Designing a minibinder against an arthropod phosphotyrosine phosphatase

The target is an arthropod low molecular weight phosphotyrosine protein phosphatase: MSDKRGVLFVCLGNICRSPIAEAVFQKLLDQRGLNDRWFCDSAATADYHTGEMPDHRAIKVLQENGIETKHRARRIKKDDFQRFEFIFGMDTNNIDSMKRFAPKGTESKIQLLGDYHPDGAQIIEDPYYLGGIDGFYANYDQCKKCCEAFLDKMSK

The starting design is an 87-residue minibinder: QRYTLTKAQEELLDEIMARLKKIFAERGITDFKSKKDRKKAIEVLREMADGKLPGASKEFVEFFKNPEKRRAAVKVFDDFLIDLAAD

This is the structural model for those sequences.
Amino acid sequence: MSDKRGVLFVCLGNICRSPIAEAVFQKLLDQRGLNDRWFCDSAATADYHTGEMPDHRAIKVLQENGIETKHRARRIKKDDFQRFEFIFGMDTNNIDSMKRFAPKGTESKIQLLGDYHPDGAQIIEDPYYLGGIDGFYANYDQCKKCCEAFLDKMSK
Amino acid sequence: QRYTLTKAQEELLDEIMARLKKIFAERGITDFKSKKDRKKAIEVLREMADGKLPGASKEFVEFFKNPEKRRAAVKVFDDFLIDLAAD
Repeated sequence: MSDKRGVLFVCLGNICRSPIAEAVFQKLLDQRGLNDRWFCDSAATADYHTGEMPDHRAIKVLQENGIETKHRARRIKKDDFQRFEFIFGMDTNNIDSMKRFAPKGTESKIQLLGDYHPDGAQIIEDPYYLGGIDGFYANYDQCKKCCEAFLDKMSK
Repeated sequence: QRYTLTKAQEELLDEIMARLKKIFAERGITDFKSKKDRKKAIEVLREMADGKLPGASKEFVEFFKNPEKRRAAVKVFDDFLIDLAAD
């Protein structure tokens, strides 16, 4: 019987932002010895990339930081709203899509991950359409800081 | 954090969607219920936003650089694909 607290990271395609957030969070759980109390996953609001590995640029940024992932993109499902205590969108389109999809009474679980950023609330912007890797580095930094701040808050 | 399109911006995006539809046809992107074709459609949007397509609108390229406007454009595009799939 699991008493673990679940965190789900959600973006449009589940190949760029949410896999980075998931991998970073899992690394923090490993480093802090929190795997007996927490678990995480990531999912998409759309099915464009279902079954795919993360974007190679996301993988590269994670690998440069000593983080591996075997995640395959999947679409969010109704059961996720029961299974996960915290459901984080990356941008406002993610939030809106999830609120339309969420079972009644679960909408309060849905938040922006960027609201935890220590420098003030931020949007974790979709890097896919702009090309290059700079957006993925920015996403990594934002996800790391937000996940650290979240876990710090939960330990108090 | 949400951006509301002006009337002129709605008209710009409508024009862009119409141009995308023509390019989809030229490239054989025709089955909008198919995950494979929807992915190809997304790549065409990226090319348009990068100014890499003939006759790409400089106004749209600049629009797409702004994060709030980009999110609005992507929402319009997603709705457009849904409409195409319903046909």

The site consists mostly of target loops, where Tyr48, Tyr128 and Tyr129 lie among acidic residues such as Asp47, Glu52 and Glu125. The binder meets them chiefly with helices 2 and 4. All structures and outcomes here are computed, and none has been measured. Every mutation is in the binder, and each mutant is built on and compared with the working design, the best so far.

On helix 2, Arg38 pairs with target Asp47 and rests against Tyr48, while Glu43 hydrogen-bonds to target Tyr128. On helix 4, Arg71 contacts target Asp91, Asn93, Ile123 and Glu125. What follows from Arg38 to His, Glu43 to Met and Arg71 to Asn?

Result: The predicted effect is strongly negative, and no reliable binding pose emerges. Losing two positive charges beside acidic partners probably hurts, though no single mutation can be blamed.

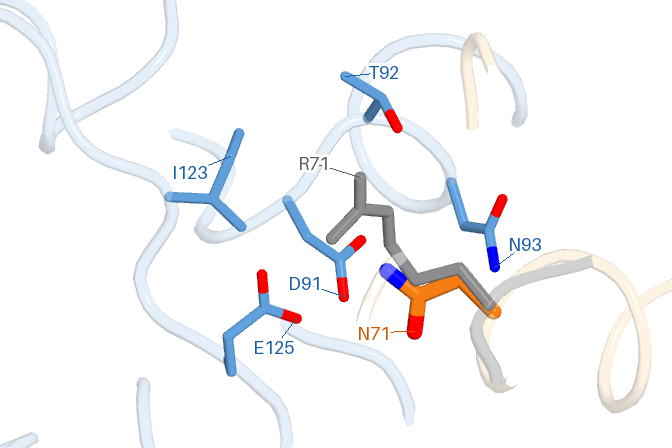
Arg71 (gray) to Asn (orange), overlaid on the earlier pose, with target Asp91, Asn93, Ile123 and Glu125 in blue. Each close-up shows one of several predicted models, with close polar atoms joined by dashes; the discussion ignores those that don't recur across predictions.

Lys35 on helix 2 touches target Asp47, Tyr48 and the Thr50 backbone. Leu45 on helix 2 and Val74 on helix 4 both meet target Tyr129. How do Lys35 to Asp, Leu45 to Trp and Val74 to Tyr fare?

Result: Together they are predicted to diminish binding greatly, leaving the binder's placement uncertain. Repulsion from target Asp47 and crowding around Tyr129 are both plausible.

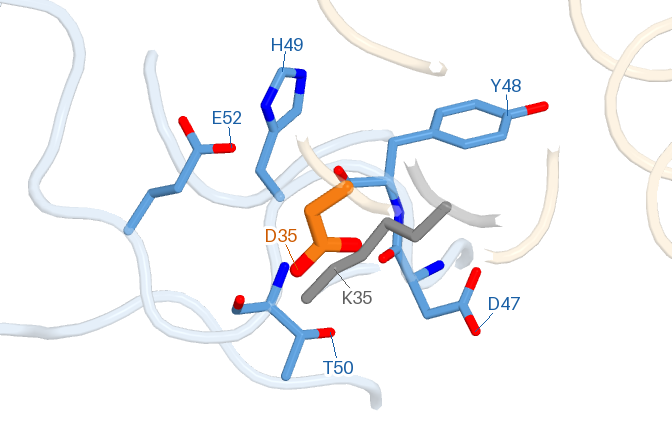
Lys35 to Asp, with target Asp47, Tyr48 and Thr50.

Arg46 on helix 2 lies against target Tyr129, near the like-charged target Arg57. What does Arg46 to Phe do?

Result: It is predicted to be highly deleterious, with no dependable pose. Arginine's reach and polarity apparently outweigh any repulsion.

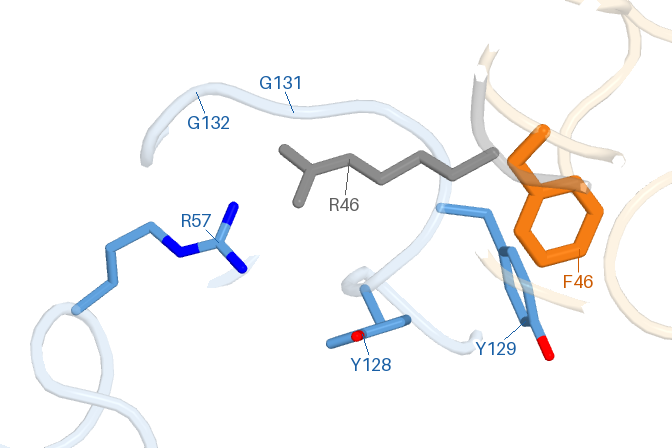
Arg46 to Phe, overlaid on the earlier pose, with target Arg57, Tyr128 and Tyr129.

Arg2, in a binder loop, touches target Thr92 and forms a salt bridge with Asp96. What is the effect of Arg2 to Ser?

Result: The mutation is predicted to be neutral and is not kept. Serine makes no lasting contact, suggesting that this salt bridge contributes little.

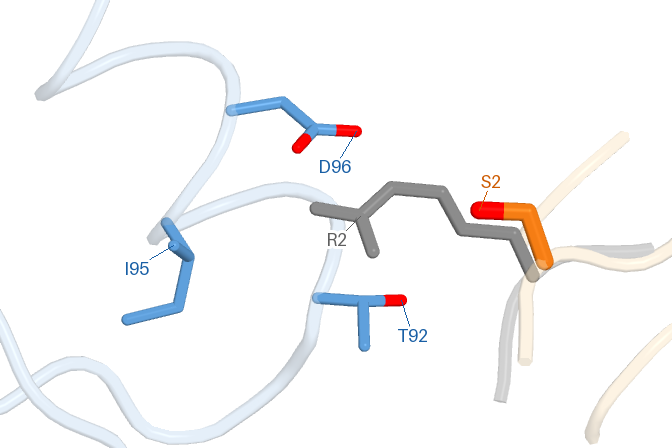
Arg2 to Ser, with target Thr92 and Asp96.

Leu81 on helix 4 only grazes target Tyr48. How does Leu81 to Met compare?

Result: It is predicted to boost binding greatly and joins the working design. Methionine settles against target Tyr48, probably helped by its longer, flexible chain. Binder Lys35, Arg38 and Arg70 gain packing against target Thr50, Asp47 and Tyr129 respectively, while binder Glu43 loses its hydrogen bond.

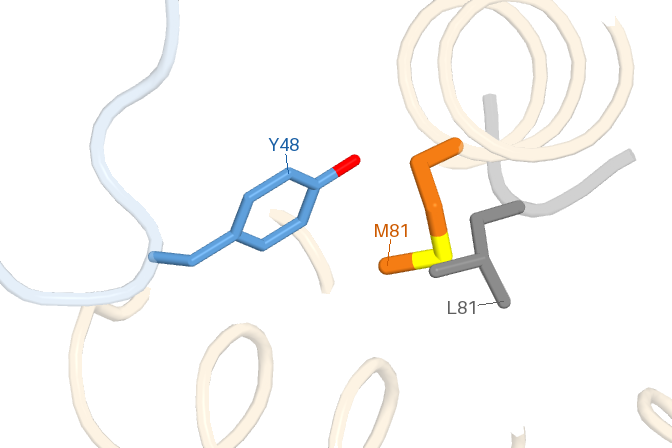
Leu81 to Met, with target Tyr48.

Phe77 on helix 4 also leans on target Tyr48. What happens with Phe77 to Val?

Result: The predicted effect is sharply negative. Valine loses the contact, presumably being too short. Binder Arg2 also leaves its partners, and a new salt bridge from binder Asp79 to target Arg100 does not compensate.

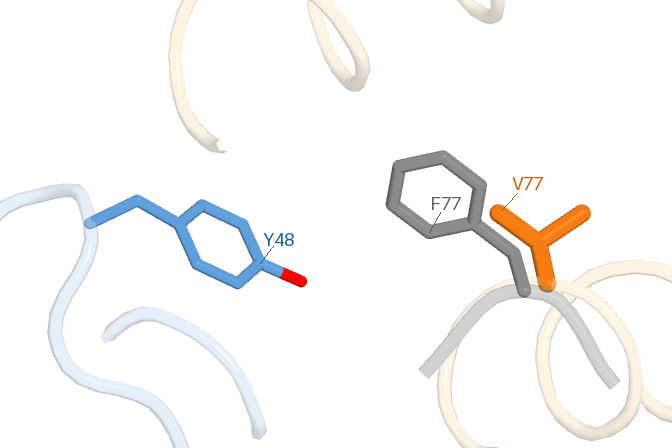
Phe77 to Val, with target Tyr48.

Arg71 touches target Asp91, forms a salt bridge with Glu125 and hydrogen-bonds through its own backbone to Asn93. What of Arg71 to Gln?

Result: Glutamine is predicted to diminish binding severely, and the complex cannot be modelled with confidence. It probably lacks both the charge and the reach that suit target Glu125.

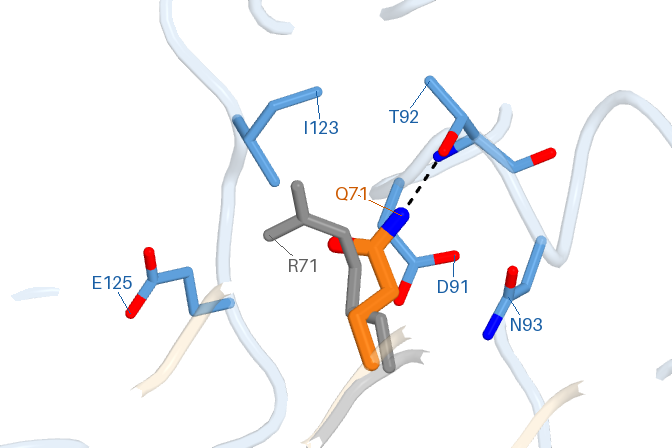
Arg71 to Gln, with target Asp91, Asn93 and Glu125.

Ile42 on helix 2 sits against target Tyr48. How does Ile42 to Leu fare?

Result: It is predicted to be deleterious. Leucine touches target Tyr48 and Tyr128, and binder Glu43 regains its hydrogen bond, but binder Met81 and Arg38 lose packing against target Tyr48 and Asp47 respectively. The altered branching may unsettle these neighbours.

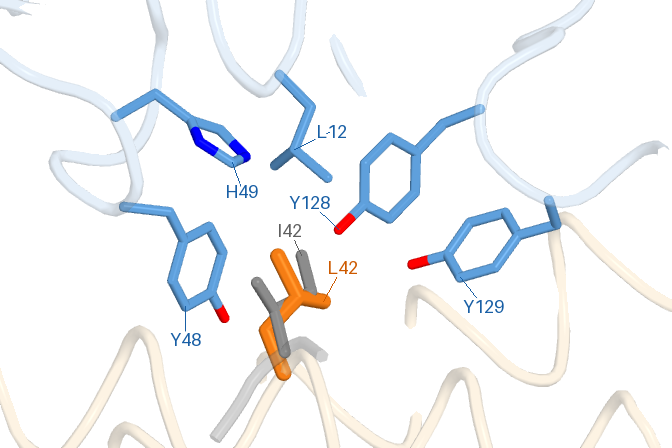
Ile42 to Leu, with target Tyr48 and Tyr128.

Lys35 now touches target Thr50, Lys39 on helix 2 pairs with target Glu52, and Phe64 on helix 3 meets target Tyr129. What comes of Lys35 to Asn, Lys39 to Val and Phe64 to Leu?

Result: No trustworthy pose appears, and the predicted effect is very negative. Removing the salt bridge may contribute, but the mutations cannot be separated.

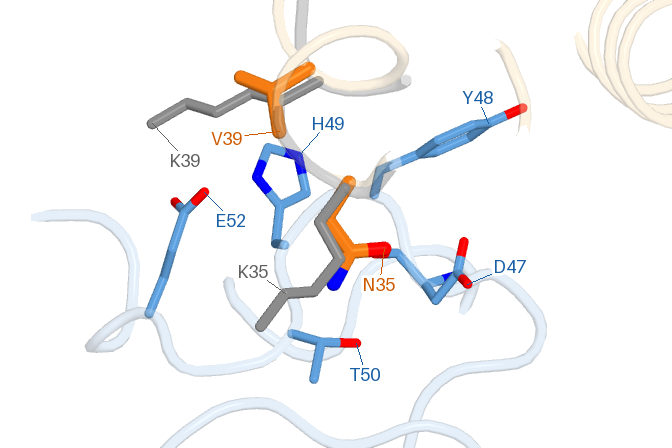
Lys39 to Val and Lys35 to Asn, with target Asp47, Thr50 and Glu52.

Arg71 to Lys places a different basic residue beside target Asp91, Asn93 and Glu125. What is the outcome?

Result: Lysine is predicted to be highly deleterious, with no settled pose. Since glutamine also fares badly, this position seems to need arginine's long side chain and branched, hydrogen-bonding tip, beyond charge alone.

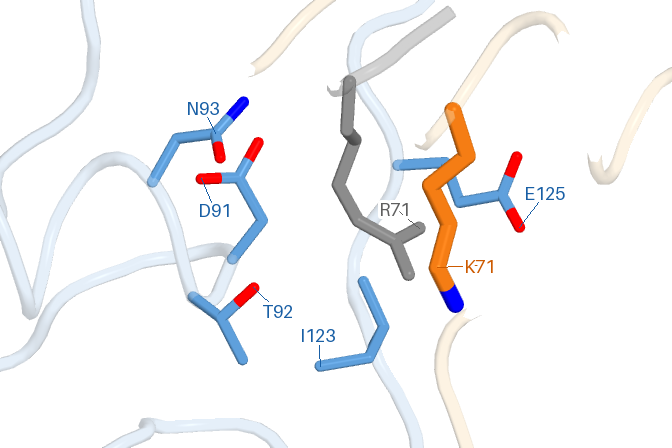
Arg71 to Lys, with target Asp91, Asn93 and Glu125.

Phe64 to Tyr adds a hydroxyl to a ring that touches target Tyr129. What does it do?

Result: It is predicted to diminish binding greatly. The ring keeps its contact, but binder Leu45 loses target Tyr129, and binder Arg46 trades a hydrogen bond to the target Tyr128 backbone for one to His49. The hydroxyl may disturb a snug nonpolar cluster.

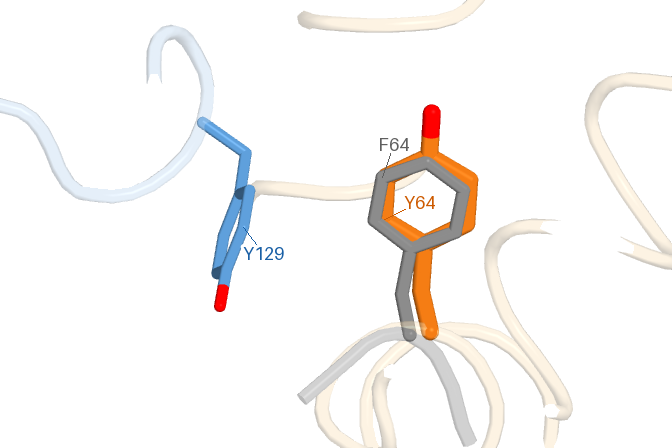
Phe64 to Tyr, with target Tyr129.

With Lys35 resting against target Thr50, how does Lys35 to Gln compare?

Result: The predicted effect is strongly positive, and Gln35 enters the working design. It hydrogen-bonds to the backbone of target Asp47 and Tyr48 and touches Asp47 and Thr50, although binder Arg38 loses packing against Asp47. Glutamine's amide probably sits at a good distance to engage this loop.

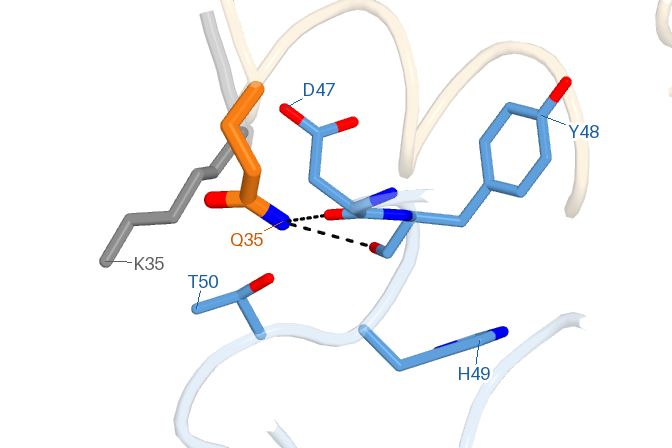
Lys35 to Gln, with target Asp47, Tyr48 and Thr50.

Val74 lies against target Tyr129. What follows from Val74 to Arg?

Result: Arginine is predicted to be severely deleterious. It keeps that contact and adds a salt bridge to target Asp126, but binder Arg70 and Phe77 lose target Tyr129 and Tyr48 respectively. Its bulk likely costs more than the charge pair returns.

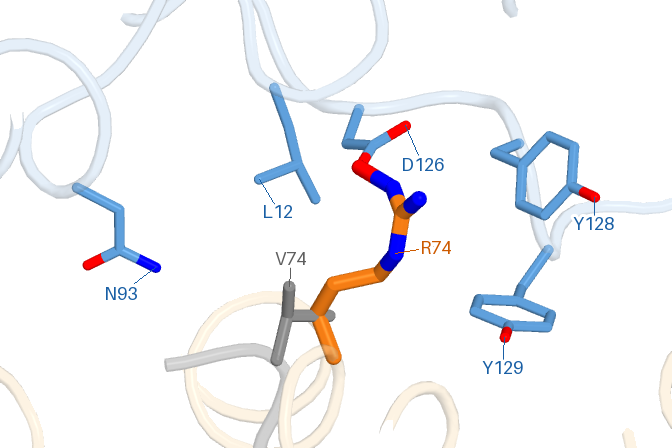
Val74 to Arg, with target Asp126 and Tyr129.

Leu45 and Phe64 touch target Tyr129, while Asp50 on helix 2 has no consistent target partner. How do Leu45 to Phe, Asp50 to Leu and Phe64 to Met fare?

Result: The set is predicted to be beneficial, and all three are carried forward. Each touches target Tyr129, and Leu50 also reaches target Leu130. Binder Ile42 and Ala49 gain target Tyr128 and Tyr129 respectively, and binder Arg70 hydrogen-bonds to the target Asp126 backbone. A fuller nonpolar pocket around Tyr129 may explain the gain, though no mutation can be credited alone.

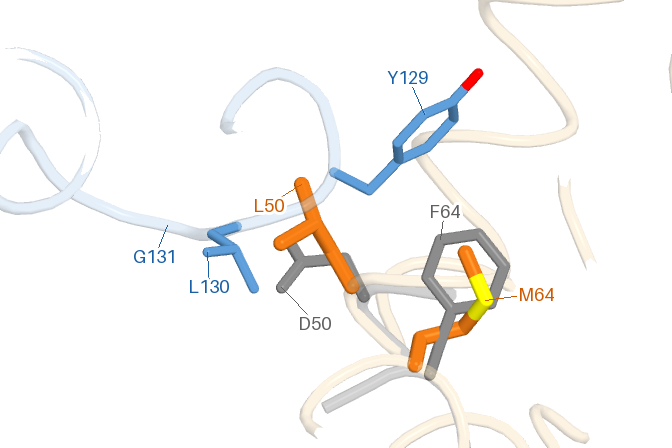
Phe64 to Met and Asp50 to Leu, with target Tyr129 and Leu130.

Arg2 contacts target Thr92 and Asp96, Arg19 on helix 1 has no stable target contact, and Ile42 meets target Tyr48 and Tyr128. What about Arg2 to Tyr, Arg19 to Gln and Ile42 to Leu?

Result: The predicted effect is negative. Tyr2 keeps both partners, hydrogen-bonding to target Asp96, and Leu42 adds target His49 and Tyr129. These contacts do not explain the decline, although it agrees with the result for Ile42 to Leu alone.

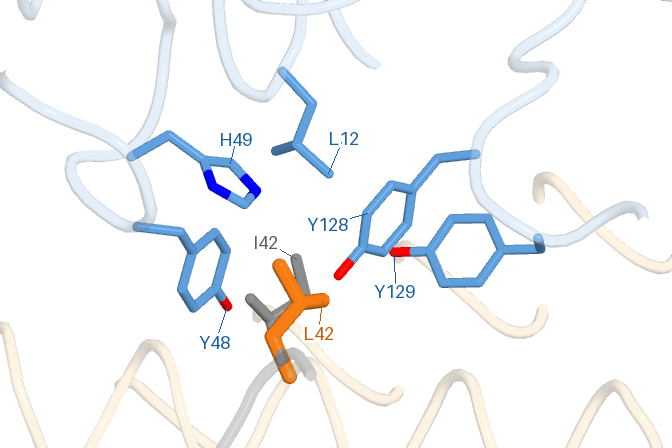
Ile42 to Leu, with target Tyr48, His49, Tyr128 and Tyr129.

Lys39 pairs with target Glu52, Glu43 just brushes target Tyr128, and Phe77 meets target Tyr48. What happens with Lys39 to Ile, Glu43 to Arg and Phe77 to Asn?

Result: These mutations are predicted to diminish binding sharply, and the binder finds no convincing position. Losing both a salt bridge and an aromatic contact is a plausible cause.

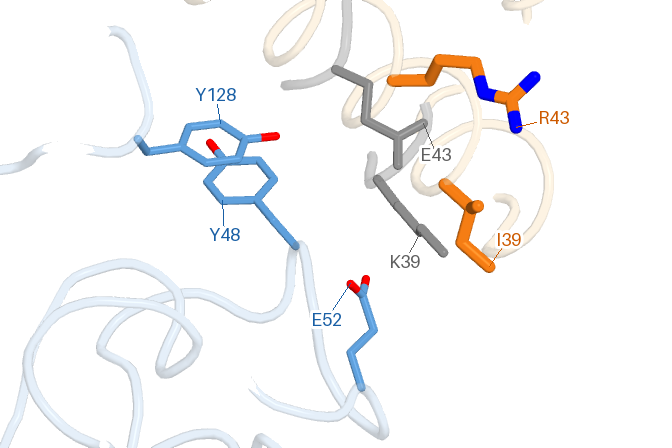
Lys39 to Ile and Glu43 to Arg, overlaid on the earlier pose, with target Tyr48, Glu52 and Tyr128.

The best design overall carries Lys35 to Gln, Leu45 to Phe, Asp50 to Leu, Phe64 to Met and Leu81 to Met. Its interface is confidently modelled, and it is predicted to bind far better than the start: QRYTLTKAQEELLDEIMARLKKIFAERGITDFKSQKDRKKAIEVFREMALGKLPGASKEFVEFMKNPEKRRAAVKVFDDFMIDLAAD

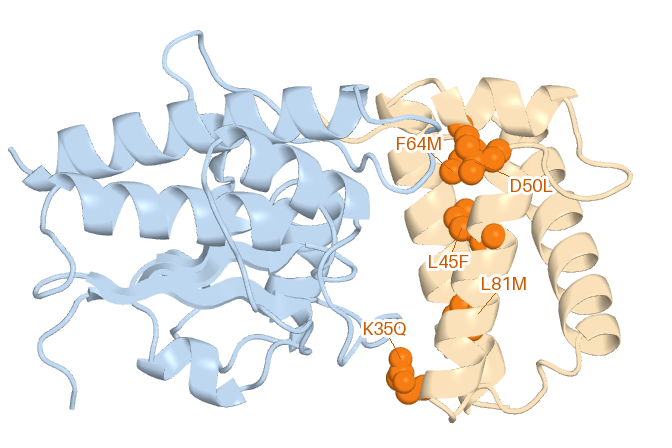
The final complex, with the target pale blue, the binder pale orange and the changed side chains as orange spheres.

The predictions favor a binder that surrounds target Tyr48 and Tyr129 with well-fitted nonpolar side chains. Binder Ile42, Phe77 and Met81 serve the first, while Phe45, Leu50 and Met64, tested only together, join Val74 around the second. Among polar contacts, they favor binder Gln35 against the target backbone and Arg71 beside target Glu125. They also favor keeping binder Arg46 despite its positive neighbour. The salt bridges of binder Arg38 and Lys39 may help but were never tested singly, whereas Arg2 appears replaceable.

In the binder, the predictions argue against shrinking position 77, moving the branch at 42, adding a hydroxyl at 64, enlarging 74 or treating lysine as arginine's equal at 71. An added contact seems a poor trade when it disturbs the packing around either target tyrosine.